# Nanobody design against a Dethiobacter alkaliphilus DUF4242 protein

The starting design was a 116-residue nanobody (VHH) with no reliably placed position on its target, a DUF4242 domain-containing protein from Dethiobacter alkaliphilus. All structures and binding outcomes described here were computed, not measured.

Target sequence, possibly a single domain of the protein: MPLFLIKRNFGKITDEQLGSKASTSKKVCSAMPGVTWVRSYLSLENDEKVTYCIYEAPDADTVAKQAKDAGLPADEVIPLEAEIDPDTVQ

Starting nanobody: QVQLQESGGGLVQAGGSLRLSCAASGNTSSILVLGWYRQAPGKEREFVAGIVRTSTRYADSVKGRFTISRDNAKNTVYLQMNSLKPEDTAVYYCAALTEEDDDRYWGQGTQVTVSS

Here is the predicted structure of the unmutated complex.
């Protein structure tokens, strides 16, 4: 199953507001198979909350549909070709 | 809280059709996701179909045969099941996730039996 990196700029929302959006995303993913939320990373960029989310999905259109269903931004959707793990580098 | 009541189950010949209904009551304005699951004897409950707003998703085993739909005015979700097979035999459960609660609400289930 392909992986995607999704950049989401939430703007100047509070931690509580971001938590609420994350809870909604989790519920949407659990109730509609075909997309798996792997992990997300939060960055503060110009006082804005920006997440970099790793999703497993069949294609980018499915990622976009999930974002719309969960009410989330999807500012960039980037297919990921491989994981490079330092523990497996020779 | 939310209460869910399924109806429309029964016995049908292979190749036939059934339409299941799920009426939601209680705090229905907070419902985020509505869906159908099924459980055959000796098996785990499995996802069949779900709807968020107008977006729908289906298990691979039912794609092209089953259609989920929602009537917001009646707070009712439907599962139209066409081209039924004996392997579709199960108890079908309606499920809801709300914005406030972490756990799904479940109905009591409706039996669907498909004979060959």
């Amino acid at each position: 199953m392909p992986l995607f990196l999704i950049k989401r700029n939430f703007g100047k929302i509070t931690d509580e507001q971001l938590g609420s959006k994350a809870s909604t995303s989790k519920k949407v993913c659990s109730a509609m198979p075909g997309v798996t939320w792997v992990r997300s990373y939060l960055s503060l960029e110009n006082d804005e909350k920006v997440t970099y989310c790793i999703y497993e999905a069949p294609d980018a259109d499915t990622v976009a549909k999930q974002a719309k269903d969960a009410g989330l931004p999807a500012d960039e959707v980037i297919p990921l070709e491989a994981e490079i793990d330092p523990d497996t580098v020779q | 809280q939310v209460q869910l009541q399924e109806s429309g189950g029964g016995l049908v010949q292979a190749g036939g059709s059934l339409r299941l209904s799920c009426a939601a009551s209680g705090n229905t304005s907070s419902i985020l996701v509505l869906g159908w699951y099924r459980q055959a004897p000796g098996k785990e409950r499995e996802f069949v179909a779900g709807i968020v707003r107008t977006s729908t998703r289906y298990a691979d085993s039912v794609k092209g045969r089953f259609t989920i739909s929602r009537d917001n005015a009646k707070n009712t979700v439907y599962l139209q099941m066409n081209s039924l097979k004996p392997e579709d035999t199960a108890v079908y459960y309606c499920a809801a996730l709300t914005e406030e609660d972490d756990d799904r609400y479940w109905g009591q289930g409706t039996q669907v039996t498909v004979s060959s």

Residues are numbered sequentially along each chain, without an antibody numbering scheme. Each round made one or more substitutions in the baseline, the best design up to that point, and was compared with it.

## Round 1: S55K

With S55K, predicted binding suffered. The substitution put a long, positively charged side chain in place of a small polar one in CDR2. Neither version had a dependable pose, so no contact could explain the drop. The starting design remained the baseline.

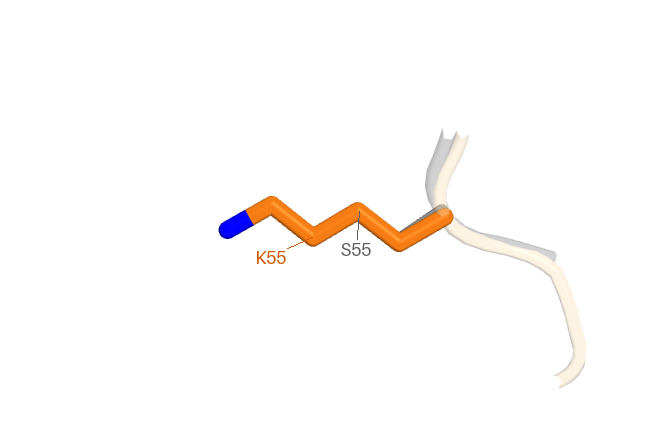
S55K, with no target residue near enough to draw; close-ups show old side chains in gray, new ones in orange and target residues in blue. Each close-up shows one of several predicted models, with close polar atoms joined by dashes; only those that persist from model to model count as bonds in the text.

## Round 2: D102S

According to the prediction, D102S made the binder about as good at holding the target as before. It removed a negative charge from CDR3, but the nanobody still found no settled position. The substitution was not kept.

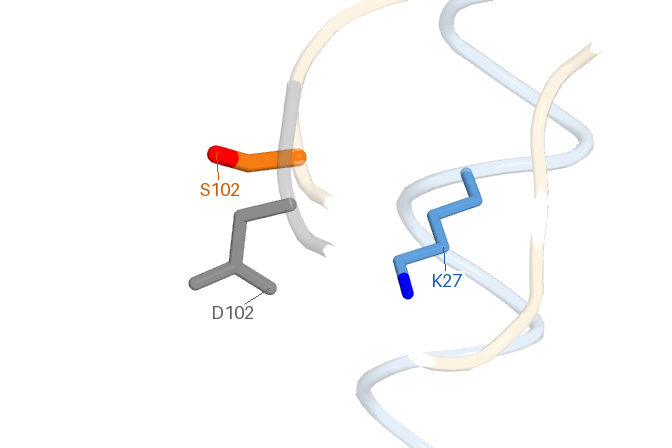
D102S in the binder, shown with target Lys27.

## Round 3: L32I/R104K

When it came to L32I/R104K, modelled binding got worse. Both were conservative changes, moving a side-chain branch in CDR1 and exchanging one positive residue for another in CDR3. With the pose uncertain before and after, the cause was unclear, and both were dropped.

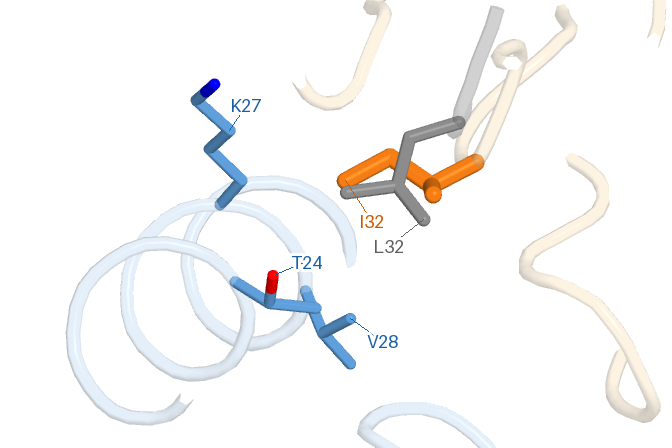
L32I in the binder, shown with target Thr24, Lys27 and Val28.

## Round 4: V52L/R57N

With V52L/R57N, predicted binding improved. The nanobody now had a well-defined pose, with both of these CDR2 residues at the interface. Leu52 rested against target Val28, Ala31 and Asp69, while Asn57 lay against target Met32 and hydrogen-bonded to Lys65.

Leucine may have reached a largely nonpolar patch that valine was too short to cover, and asparagine may have been easier than arginine to place near a target lysine. Their separate contributions were unknown. The pair became the baseline.

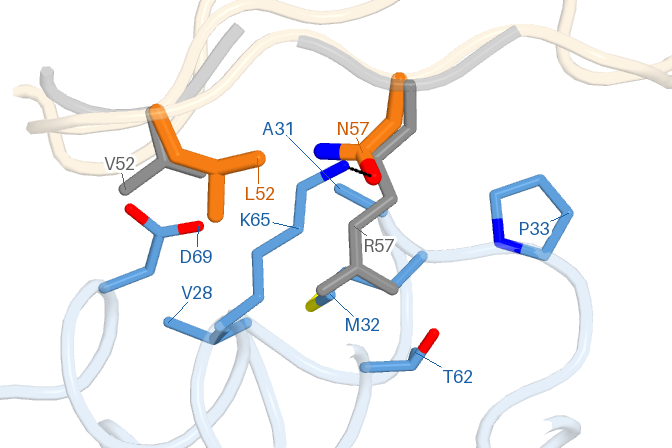
V52L/R57N in the binder, shown with target Val28, Ala31, Met32, Lys65 and Asp69.

## Round 5: R104W

The prediction for R104W left the binder no better or worse at holding the target. In CDR3, Arg104 had hydrogen-bonded to target Ser30, whereas tryptophan only grazed that serine. The bond therefore seemed dispensable, though the ring found little in its place. The baseline was unchanged.

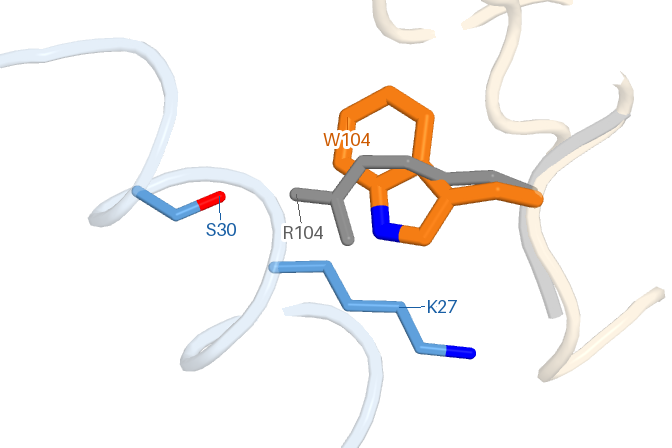
An overlay for R104W in the binder, shown with target Lys27 and Ser30.

## Round 6: L32I

For L32I, computed binding stayed roughly where it was. The binder's Leu32 had leaned on target Thr24 and Lys27, and isoleucine kept only the Lys27 contact. Either hydrophobic shape appeared acceptable against this helix. The substitution was not adopted in this round.

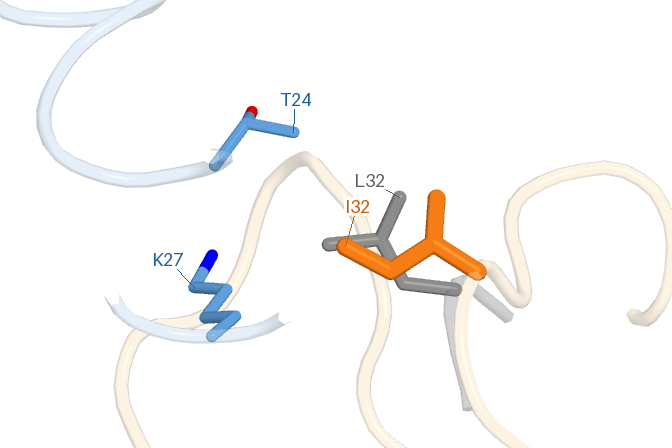
L32I in the binder, shown with target Thr24 and Lys27.

## Round 7: N57F/T98W

With N57F/T98W, predicted binding suffered badly, and the pose became unreliable. The binder's Asn57 had touched target Met32 and hydrogen-bonded to Lys65, while the backbone of Thr98 in CDR3 had bonded to target Lys27. Phenylalanine could not make the asparagine's hydrogen bond, and either new ring might have crowded the interface. Both were discarded.

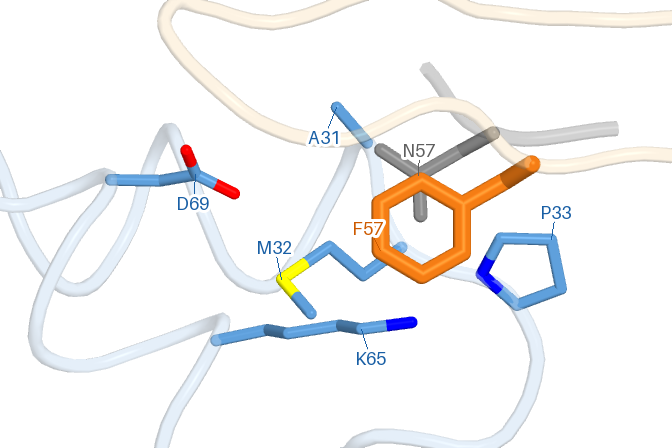
N57F in the binder, shown with target Ala31, Met32, Pro33, Lys65 and Asp69.

## Round 8: L97P

According to the prediction, L97P made the binder much worse at holding the target. Leu97 in CDR3 had rested against target Lys27, whose long carbon chain offers a surface for hydrophobic packing. The variant had no dependable pose. Proline is shorter, restricts the backbone and lacks an amide hydrogen, so it may have both removed that packing and distorted the loop. Leucine stayed.

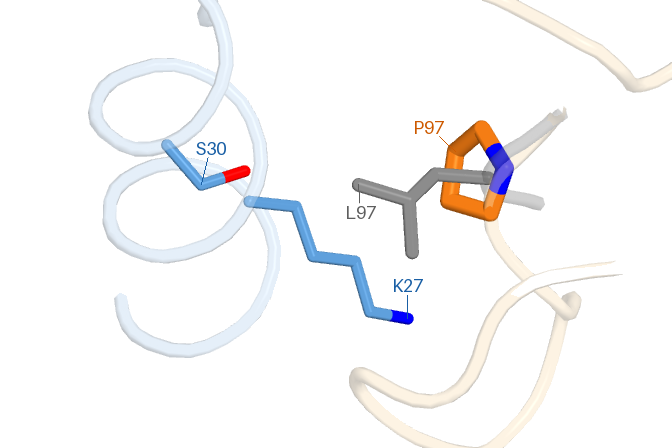
An overlay for L97P in the binder, shown with target Lys27 and Ser30.

## Round 9: L32I/R104W

When it came to L32I/R104W, modelled binding got better. Ile32 gave up the leucine's packing on target Thr24 and Lys27 and only brushed Thr24, Val28 and Asp69. Trp104 settled against target Lys27 in place of the arginine's hydrogen bond to Ser30.

The wider interface shifted too. Framework Tyr37 gained a hydrogen bond to target Ser30, Asn57 gained one to the backbone of target Ala31, and Leu52 moved from target Val28 to Met32. The binder's Val33 lost its packing on target Ala31, and Ser55 lost a backbone bond to target Asp69.

Neither substitution had helped alone on this baseline, which suggested that they worked together, perhaps by letting the tryptophan ring take over the lysine's surface. Both were carried forward.

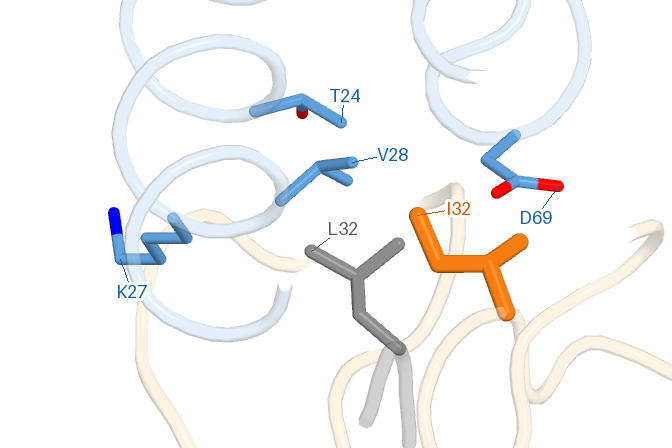
L32I in the binder, shown with target Thr24, Lys27, Val28 and Asp69.

## Round 10: D102G

With D102G, predicted binding improved. The binder's Asp102 had hydrogen-bonded to target Ser20 and, through its backbone, to Lys27. Glycine kept only the backbone bond, and neighboring Asp103 formed a new salt bridge with target Lys27. A smaller, uncharged residue may have let CDR3 settle more easily against the helix. Gly102 joined the baseline.

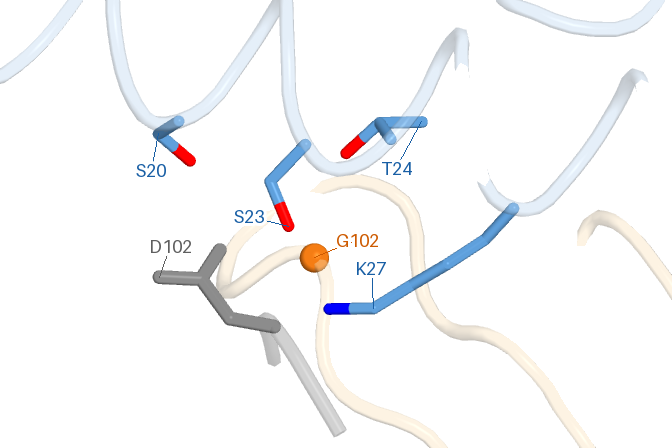
D102G in the binder, shown with target Ser20, Ser23, Thr24 and Lys27.

## Round 11: L52F/D103I

The prediction for L52F/D103I had the binder holding the target far less well, with no clear pose. Leu52 had fitted against target Ala31, Met32 and Asp69, a space that may have been too tight for phenylalanine. Isoleucine also could not continue the salt bridge from Asp103 to target Lys27. The two effects could not be separated, and neither substitution was kept.

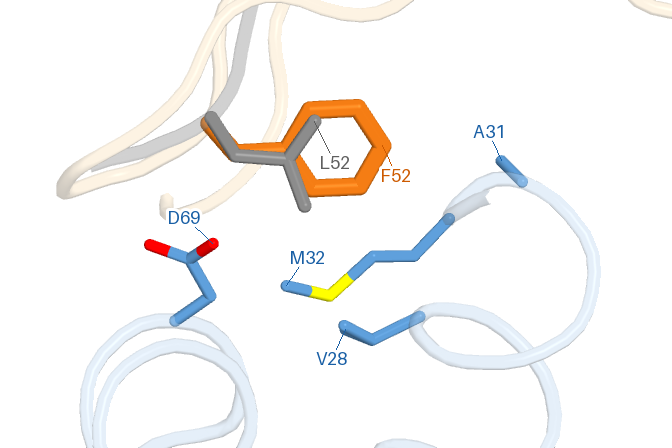
L52F in the binder, shown with target Val28, Ala31, Met32 and Asp69.

## Round 12: L52I/S55L

For L52I/S55L, computed binding got much worse, and the nanobody lost its defined placement. Isoleucine branches closer to the backbone than leucine and may have fitted target Ala31 and Met32 poorly. Leucine at binder position 55 removed a hydroxyl that had bonded to target Asp69, offering that charged group only hydrocarbon. Either could have been responsible, and the baseline stood.

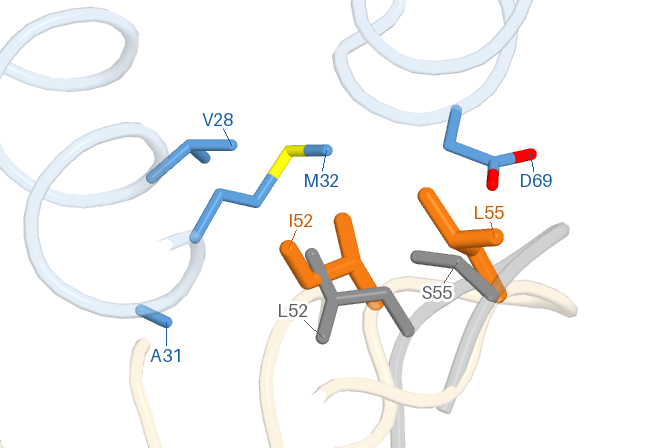
L52I/S55L in the binder, shown with target Val28, Ala31, Met32 and Asp69.

## Round 13: V33F/L97Y

With V33F/L97Y, predicted binding fell sharply. In CDR1, the binder's Val33 had only skimmed target Val28 and Ala31, whereas Phe33 pressed against Ala31. Tyr97 extended the leucine's contact with target Lys27 to Thr24 and Val28.

That extra packing came with losses in CDR2. Leu52 slid from target Ala31 to Val28, and Arg53 lost its hydrogen bond to the backbone of target Lys68 and its own backbone bond to Asp69. The larger rings may have levered CDR2 out of position. Both were rejected.

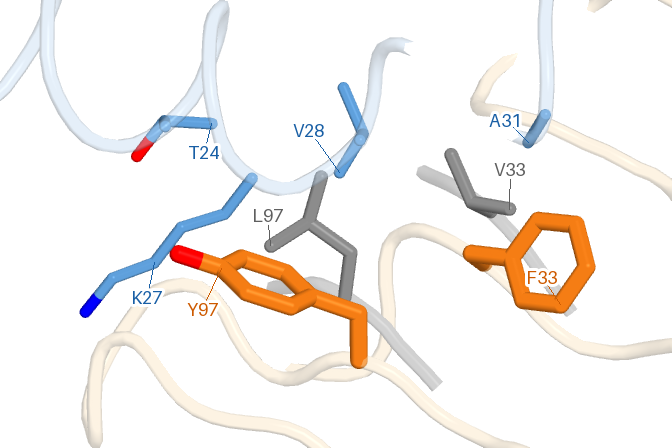
V33F/L97Y in the binder, shown with target Thr24, Lys27, Val28 and Ala31.

## Round 14: G102S/D103R

According to the prediction, G102S/D103R made the binder better at holding the target. Ser102 kept the backbone bond to target Lys27 and added hydrogen bonds to the side chain and backbone of Ser20 and to Thr24. Arg103 gave up the salt bridge and made only glancing contact with target Lys27, while Leu97 gained packing on target Val28.

The salt bridge was evidently not essential. Serine's small hydroxyl seemed well matched to this polar stretch of helix, although its effect was not isolated from the arginine's. Serine here had made no difference in round 2, when there was no settled interface. The pair entered the baseline.

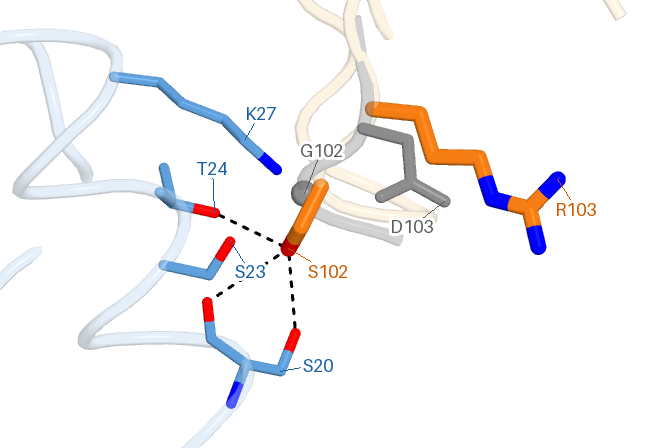
G102S/D103R in the binder, shown with target Ser20, Ser23, Thr24 and Lys27.

## Round 15: L52Y/R53K

When it came to L52Y/R53K, modelled binding got far worse, and no trustworthy pose remained. Tyrosine brought a bulky ring to the place where Leu52 had met target Ala31, Met32 and Asp69. Arg53 had lain against target Asp69 and hydrogen-bonded to the backbone of Lys68 and Asp69, an arrangement that lysine's single amino group may have been unable to reproduce. Neither substitution was retained.

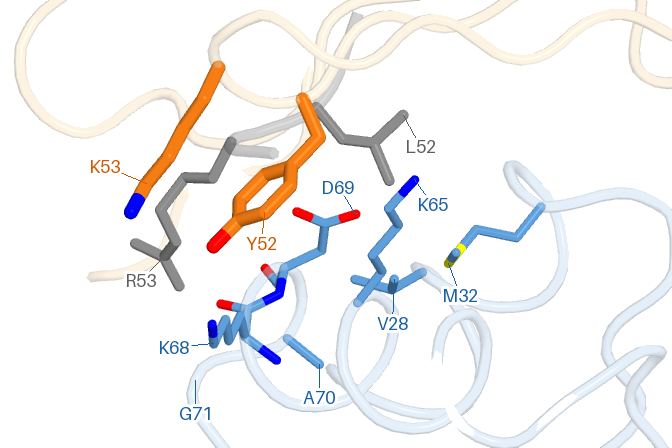
An overlay for L52Y/R53K in the binder, shown with target Val28, Met32, Lys68 and Asp69.

## Round 16: R53K/T54S

With R53K/T54S, predicted binding suffered. Lys53 lost the arginine's hydrogen bonds and barely reached target Lys68 and Asp69. Ser54 preserved what threonine had done, resting on target Lys68 and bonding to Asp69 through both backbone and side chain. The contacts thus pointed toward the loss of arginine's broad guanidinium group, though neither substitution was tested alone. The baseline was unchanged.

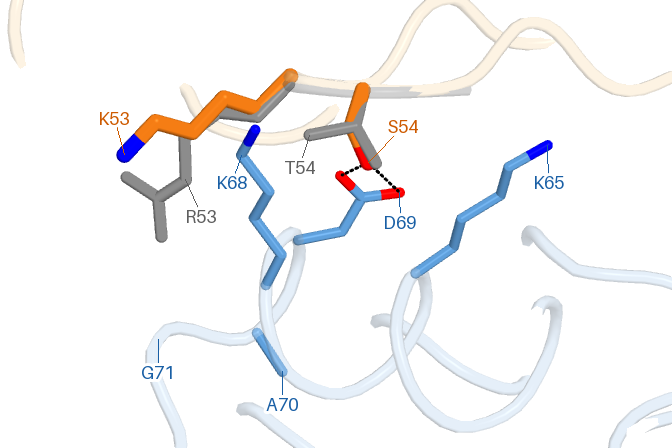
R53K/T54S in the binder, shown with target Lys65, Lys68, Asp69, Ala70 and Gly71.

## Round 17: N57K

The prediction for N57K made the binder much worse at holding the target. Asn57 had hydrogen-bonded to the backbone of target Ala31 and nestled against Met32 and Pro33. Lysine retained only the Met32 contact. A short, neutral amide appeared to suit this helix end better than a long, charged chain, consistent with the earlier gain when Arg57 was replaced. Asparagine stayed.

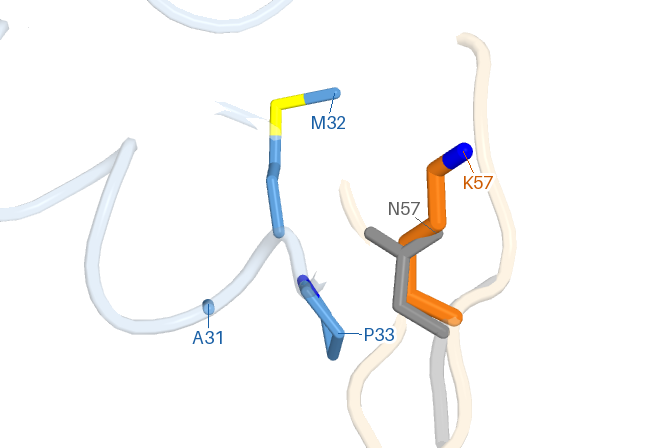
N57K in the binder, shown with target Ala31, Met32 and Pro33.

## Round 18: T54D/S55P

For T54D/S55P, computed binding dropped steeply, and the pose became uncertain. The binder's Thr54 and Ser55 had both hydrogen-bonded to target Asp69, with Thr54 also touching Lys68. Aspartate probably set a negative charge against that of Asp69, while proline removed a hydroxyl and constrained the CDR2 turn. Their shares of the loss were unknown, and both were dropped.

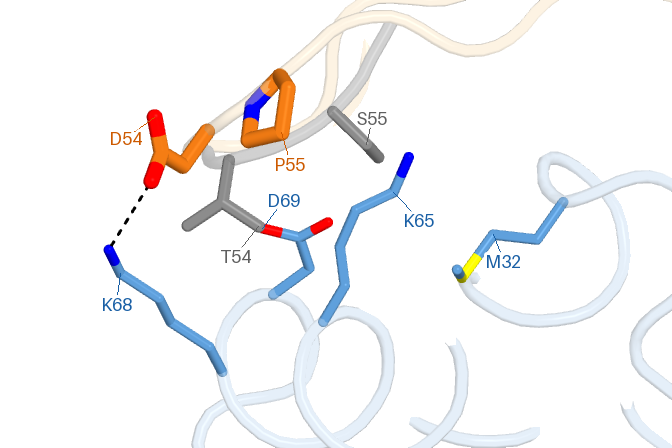
T54D/S55P in the binder, shown with target Met32, Lys65, Lys68 and Asp69.

## The resulting design

The best design was the baseline from round 14, which differed from the start by L32I/V52L/R57N/D102S/D103R/R104W. It had a confidently modelled interface and was predicted to bind far better than the starting nanobody.

Final nanobody: QVQLQESGGGLVQAGGSLRLSCAASGNTSSIIVLGWYRQAPGKEREFVAGILRTSTNYADSVKGRFTISRDNAKNTVYLQMNSLKPEDTAVYYCAALTEEDSRWYWGQGTQVTVSS

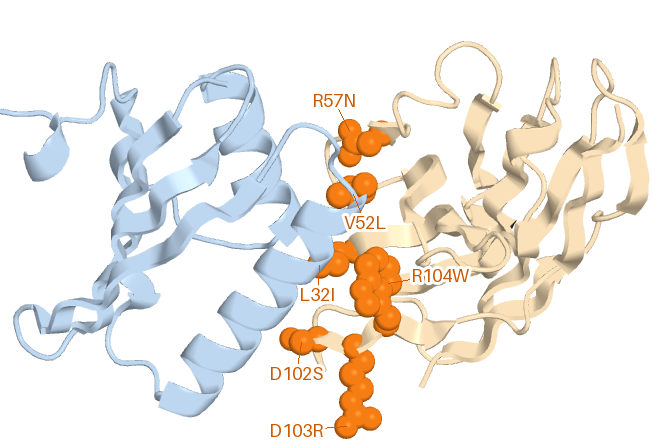
The whole final complex, with the target in pale blue, the binder in pale orange and side chains that differ from the start as orange spheres.

## What the target wants from a binder

The predictions favored a site on two helical stretches of the target, Ser20 to Ala31 and Lys65 to Ala70, together with the adjoining loop residues Met32, Pro33 and Gly71.

Around target Asp69, they favored hydrogen-bond donors in CDR2: arginine at binder position 53, which also reached the target's backbone, and small hydroxyl-bearing residues at 54 and 55. At target Ala31, Met32 and Pro33, they favored leucine at binder position 52 and the compact amide of asparagine at 57. Framework Phe47 packed against target Ser30, Ala31 and Pro33, and Tyr37 bonded to Ser30, though neither was varied.

Along target Lys27, the favored design used hydrophobic packing from the binder's Leu97 and Trp104, the latter helping only alongside Ile32, and needed no salt bridge to that lysine. A small, uncharged residue suited binder position 102, where serine bonded to target Ser20 and Thr24.

The clearest things to avoid, each tested alone, were proline at binder position 97 and lysine at 57. Lysine at 55 also scored against the starting design. Evidence from paired substitutions further argued against aromatic rings at 33, 52, 57, 97 and 98, lysine at 53, aspartate at 54, and leucine or proline at 55. Overall, the predictions favored a snug fit that preserved the CDR2 hydrogen bonds over bulk that disturbed them.